Designing a nanobody against an actinomycete acyl carrier protein

Our target is an acyl carrier protein from Actinomycetes, one of a family that ferries intermediates between biosynthetic enzymes.

Here is its sequence: MPEVDEIESVVREAVGKALRTTVDDWPVDRPLSEVPDGLFDSLAKLETVGLIERALATGPLAMDDAAAEFGTIASITSWVAGRT

And here is our starting binder, a 118-residue nanobody: QVQLQESGGGLVQPGGSLRLSCAASGSISSIYRMGWYRQVPGKERELVATIASGGSTKFADSARGRFTISRGNAKNTVYLQMNNLKPEDTAVYYCWSFSFYFFGDDTWGQGTQVTVSS

Co-folded model of the target and the binder:
């Protein structure tokens, strides 16, 4: 099983790729809705999940309510950790 | 771009062992995860084992306890040690890698045949 800090690192890389920037300095509890111009939208969230699935070799992750889980880096990390 | 080359496949009797090797070349610094999938003709490829750059591993249930996966010291080579092989392990084994280069890049080797037959 991957460690939580490995999962967070993957989440940060995936979010950064979806936003075409780096989020290395983004606080884990800071809302991603604060990304300028609404860039962390539903398409960016789907791209983020796709990258996480491939990087962690999980197969498809169940997305019952992705919007509710994708508020922060911390909540995405917890959501992924519960499914790996 | 990453290129993958498998080696070590072959014919072995049930209960035997094989060690597969996969060497990566090209843009290897961005590789996050490497490993092995296998495919029986007419079926989809299935995960066998993967290993992340930080060392965490993932195994299919069918491989757990019989197979091990490791990385070479230079981190551009991955090994799959397969022990106690069974006829149902017969398949083409593909090396696979995932990197975050560009917008995510999966790379596959050309495959190496493993045949377990008496």

We number each chain sequentially, without an antibody scheme. The site is mostly helical, with target residues E6, V10, E13, A14 and K17 on one stretch and L51, R54, A55 and L56 on another, bordered by loop residues including M1, R20 and A57. Every structure and every shift in binding here comes from computation, not experiment.

At the outset, the binder's Y32 and R33 in CDR1 and S56 in CDR2 gather around target E6, while its K58 rests on target A57. From CDR3, F98 and F100 cover target L51 and A55, F103 meets target R20, and D106 pairs with target R54. We compare each mutant with the current lead, initially this starting design.

1. In the calculation, Y101->E in CDR3 appears to boost binding. Neither side chain touches the target steadily. Elsewhere, binder F103 gains contact with target K17, while binder Y32 stops packing on target E6 and binder F100 loses its backbone hydrogen bond to K17. These contacts offer no clear explanation, though a negative charge may suit the region around K17. This mutant becomes the current lead.

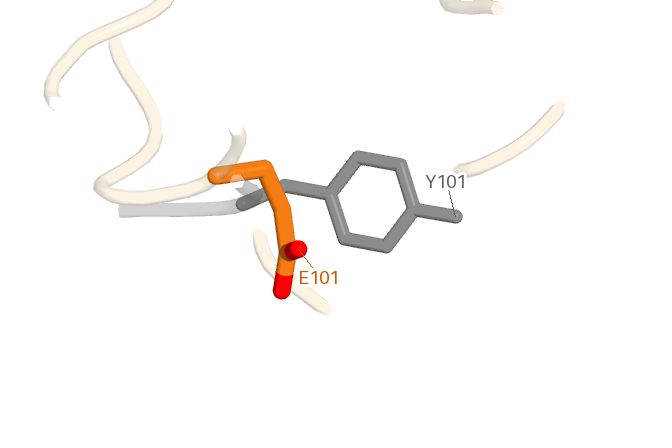
Y101->E, with the old side chain gray and the new one orange; target residues, blue in these close-ups, are too distant to appear here. Throughout, dashed lines are the polar contacts of just the one model drawn; the text follows the consensus of the predictions, so the two can differ.

2. The G104->A mutant's predicted affinity decreases. In the current lead this CDR3 glycine only grazes target L51 and R54. Alanine makes a backbone hydrogen bond to R54, and binder K58 gains one to target A57, but binder F100 leaves target L51 and binder F103 leaves target K17 and R20. The added methyl may shift the loop at the expense of its aromatic packing. We keep glycine.

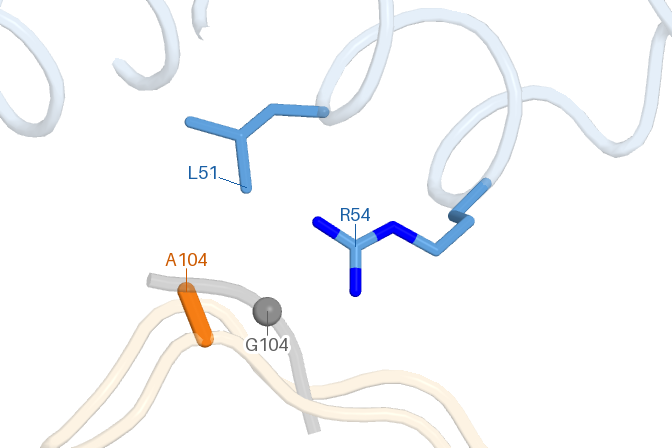
G104->A beside target L51 and R54.

3. The computed outcome of T50->I in CDR2 is a large loss of binding. Threonine only brushes target A57, yet with isoleucine no reliable complex emerges. So slight a contact hardly explains this; perhaps the threonine hydroxyl supports the binder's own structure. Threonine stays.

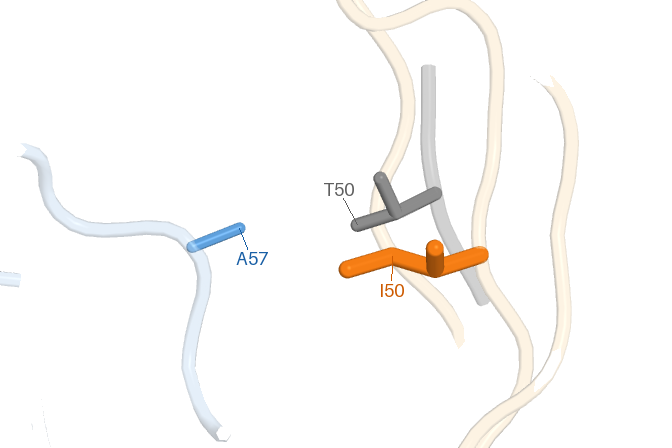
T50->I near target A57.

4. Together, W96->D and F98->I sharply reduce predicted affinity. In CDR3, W96 skims target R54 and A57, and F98 lies against target L51, R54 and A55. Without the two rings, the binder finds no dependable placement. Lost nonpolar surface is a plausible cause, but we cannot divide the blame, and we discard both changes.

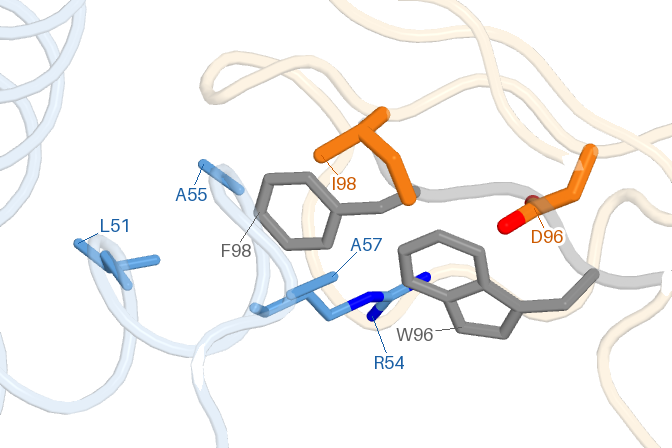
W96->D and F98->I with target L51, R54, A55 and A57.

5. With F100->W installed, we expect a superior binder. The CDR3 phenylalanine already touches target E13, A14, K17, L51 and A55. Tryptophan keeps them all, reaches V10 and adds a backbone hydrogen bond to K17. Binder T57 also gains a backbone hydrogen bond with target M1, though binder F103 slips off K17. The larger ring probably fills the nonpolar surface between the helices more completely. This is now the current lead.

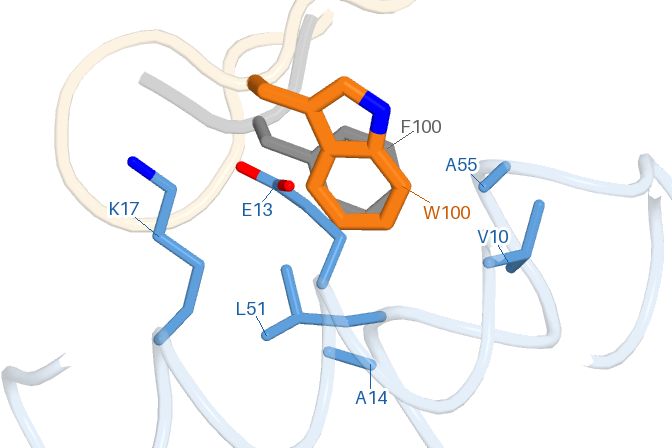
F100->W among target V10, E13, A14, K17, L51 and A55.

6. By the prediction, T50->V appears to compromise binding severely. Valine sits against target A57, which threonine merely brushes, while binder K58 loses its own contact there. Valine is about the size of threonine, so bulk alone is an unlikely cause; the missing hydroxyl would account for both this mutant and isoleucine. We retain T50.

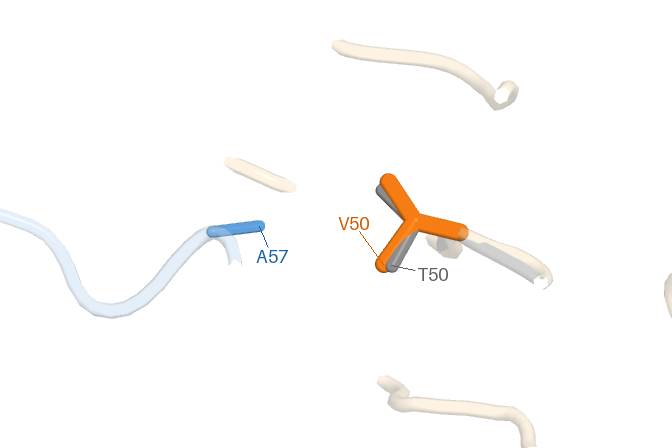
T50->V next to target A57.

7. The Y32->R mutant's modelled affinity falls steeply. This CDR1 tyrosine hydrogen-bonds to target E6 and leans on V10 and A55, whereas arginine scarcely reaches V10. The salt bridge from binder R33 to E6 also goes, as does the bond to target M1. Tyrosine seems to suit this mixed surface by offering both a ring and a hydroxyl, and we keep it.

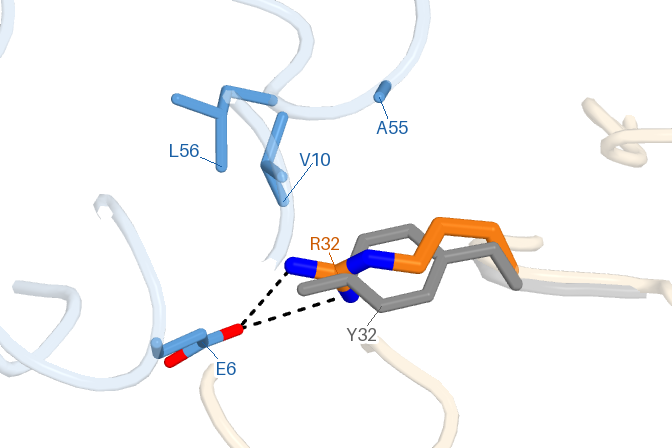
Y32->R with target E6, V10, A55 and L56.

8. For D106->W in CDR3, the predicted result is a major loss of engagement. Aspartate forms a salt bridge with target R54; tryptophan only packs against it, and the bond to target M1 disappears too. A ring apparently cannot substitute for the charge pair, so aspartate remains.

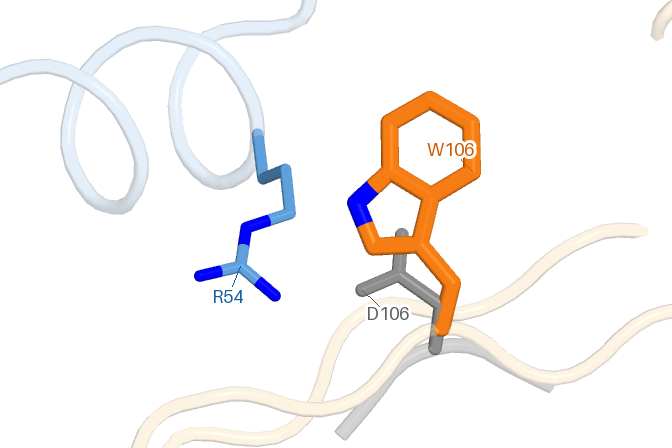
D106->W beside target R54.

9. The W100->S substitution greatly reduces computed affinity. Tryptophan spans target residues on both helices, and with serine there is no credible binding arrangement. A small polar side chain presumably leaves that surface uncovered. The current lead stands.

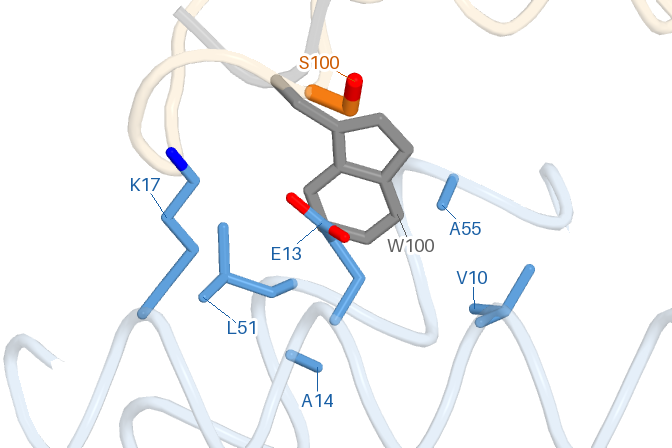
W100->S, laid onto the earlier design's pose, with target V10, E13, A14, K17, L51 and A55.

10. With W100->A, we expect a far inferior binder. The tryptophan's broad contact again gives way to an uncertain placement. Alanine is nonpolar, so serine's polarity is probably not the whole problem: neither has the ring's reach. We set this mutant aside.

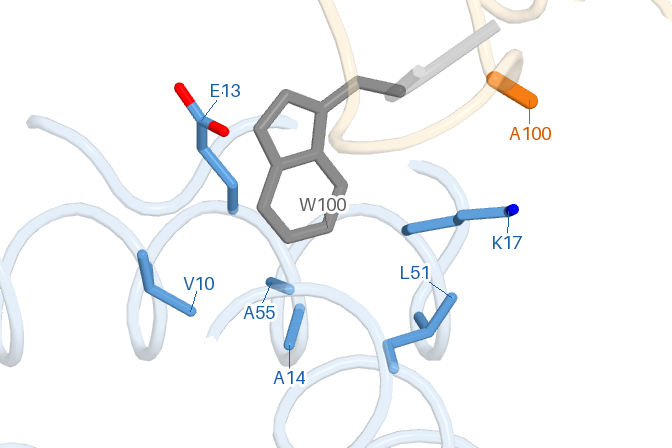
W100->A facing target V10, A14, L51 and A55.

11. In the model, W100->K appears to weaken binding drastically. Lysine has length and could in principle pair with target E13, but no trustworthy complex forms. A flexible, charged chain seems a poor replacement for a flat ring over target V10, A14 and L51. Tryptophan stays.

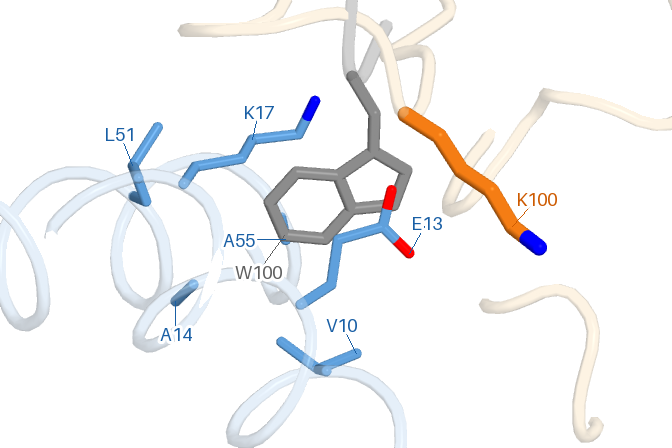
W100->K with target V10, E13, A14, K17 and L51.

12. The R33->Y mutant's predicted affinity drops heavily. This CDR1 arginine makes a salt bridge to target E6, hydrogen-bonds to the backbone of A55 and rests on L56. Tyrosine yields no settled complex, probably because it lacks the charge and the multiple hydrogen-bond donors. We keep arginine.

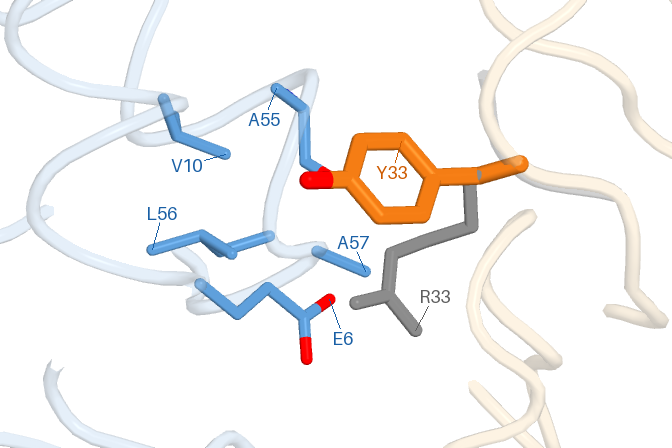
R33->Y, laid onto the earlier design's pose, with target E6, V10, A55, L56 and A57.

13. The modelled outcome of D106->S is a loss of binding. The salt bridge to target R54 dwindles to a glancing contact. The penalty is smaller than with tryptophan, but both results suggest that the negative charge matters. D106 is retained.

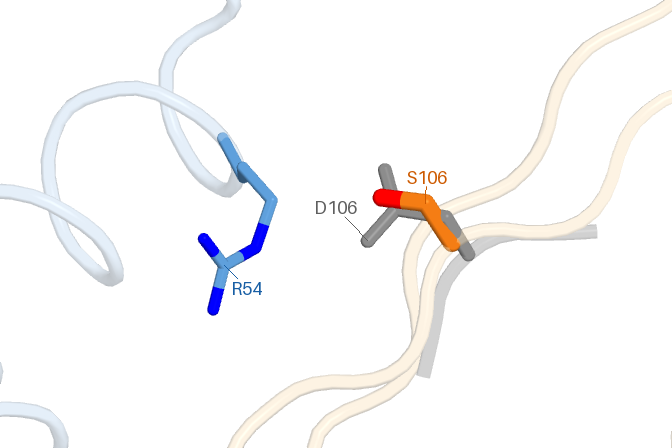
D106->S near target R54.

14. Combining R33->Y with F103->E strongly reduces expected affinity. Glutamate might have paired with target R20, where the CDR3 phenylalanine packs, but the binder has no convincing placement. R33->Y does this alone, so we learn little about F103->E. Neither change is adopted.

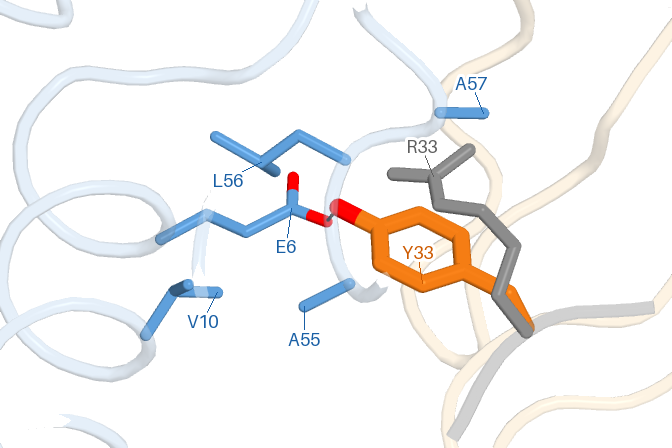
R33->Y with target E6, V10, A55, L56 and A57.

15. With W100->I in place, the binder is predicted to be much inferior. Even this sizeable hydrophobic residue gives no reliable complex. Being nonpolar is apparently not enough; bridging the target's helices seems to take the breadth of an aromatic ring. The current lead is unchanged.

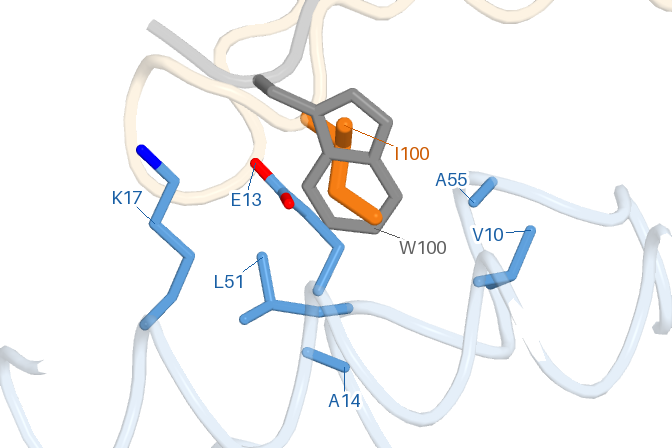
W100->I among target V10, E13, A14, K17, L51 and A55.

16. In the calculation, F102->P and D105->E together appear to boost binding. Before and after, these CDR3 positions only graze target K17 and R54, respectively. Binder E101, however, now forms a salt bridge with K17, despite approaching the like-charged target E13. The backbone hydrogen bonds from binder W100 to K17 and binder T57 to target M1 are lost. Proline may reshape the loop to present E101, but neither change is tested alone. Both enter the current lead.

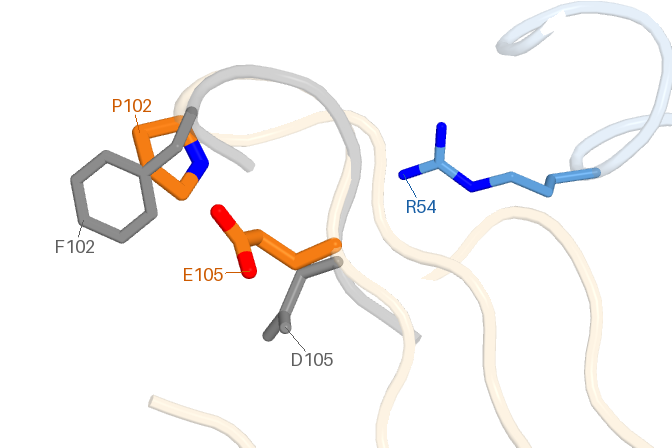
F102->P and D105->E with target R54.

17. The computed affinity of the mutant carrying W100->R and P102->Y decreases dramatically. It gives up the tryptophan's packing and a proline that hardly touches target K17, and no dependable complex results. Earlier mutants make position 100 the likelier cause, though this pair cannot establish that. We keep neither.

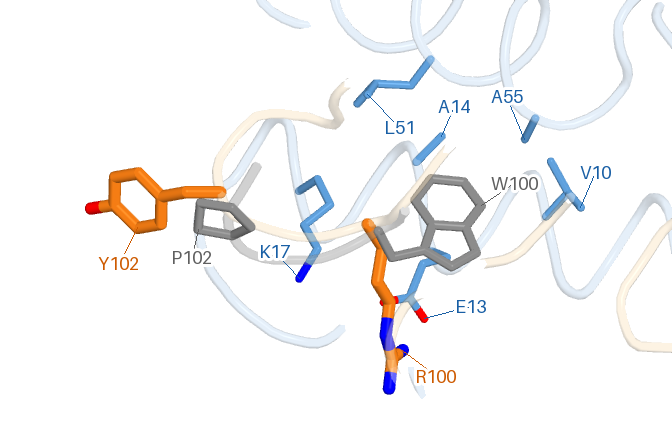
W100->R and P102->Y, laid onto the earlier design's pose, with target V10, E13, A14, K17, L51 and A55.

18. For S56->V with W100->A, the predicted outcome is a severe loss of binding. Valine cannot make the CDR2 serine's hydrogen bond to target E6, alanine removes the central ring, and the binder's placement becomes uncertain. W100->A already has this effect alone, so the cost of S56->V remains unknown. Both are dropped.

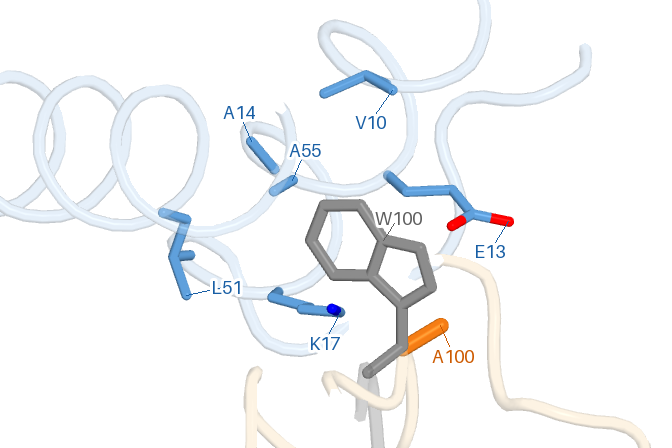
W100->A with target V10, A14, L51 and A55.

Our best design is therefore mutant 16, carrying F100->W, Y101->E, F102->P and D105->E, all in CDR3. Its interface is modelled with confidence, and it is predicted to bind far better than the start.

Its sequence is: QVQLQESGGGLVQPGGSLRLSCAASGSISSIYRMGWYRQVPGKERELVATIASGGSTKFADSARGRFTISRGNAKNTVYLQMNNLKPEDTAVYYCWSFSWEPFGEDTWGQGTQVTVSS

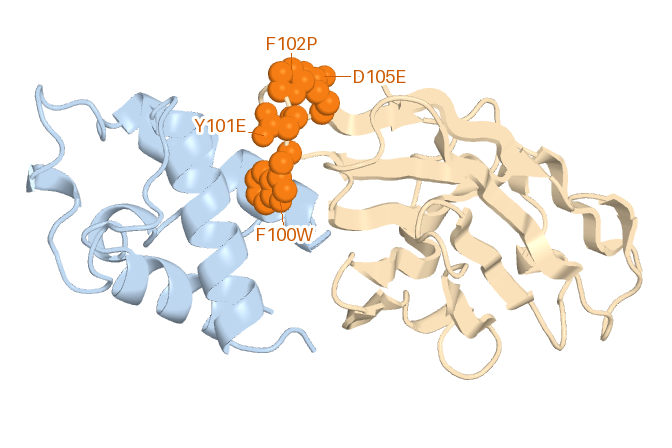
The final complex, with the target pale blue, the binder pale orange and the side chains that differ from the start as orange spheres.

So what does this target want? The predictions favor a broad aromatic at binder position 100, tryptophan above phenylalanine, covering target V10, A14, L51 and A55. They favor Y32 and R33 meeting target E6, and an acidic residue at 106 for target R54. Binder S56, W96, F98 and F103 also make contacts, although their individual contributions are untested. In CDR3, glutamate at 101 is preferred and can pair with target K17 when P102 and E105 are present.

The predictions argue against small, aliphatic or charged residues at 100, against breaking the salt bridges to target E6 and R54, and against removing the rings at 96 and 98 together. They also favor leaving binder T50 and G104 alone: both touch the target only lightly, yet even modest changes there weaken predicted binding.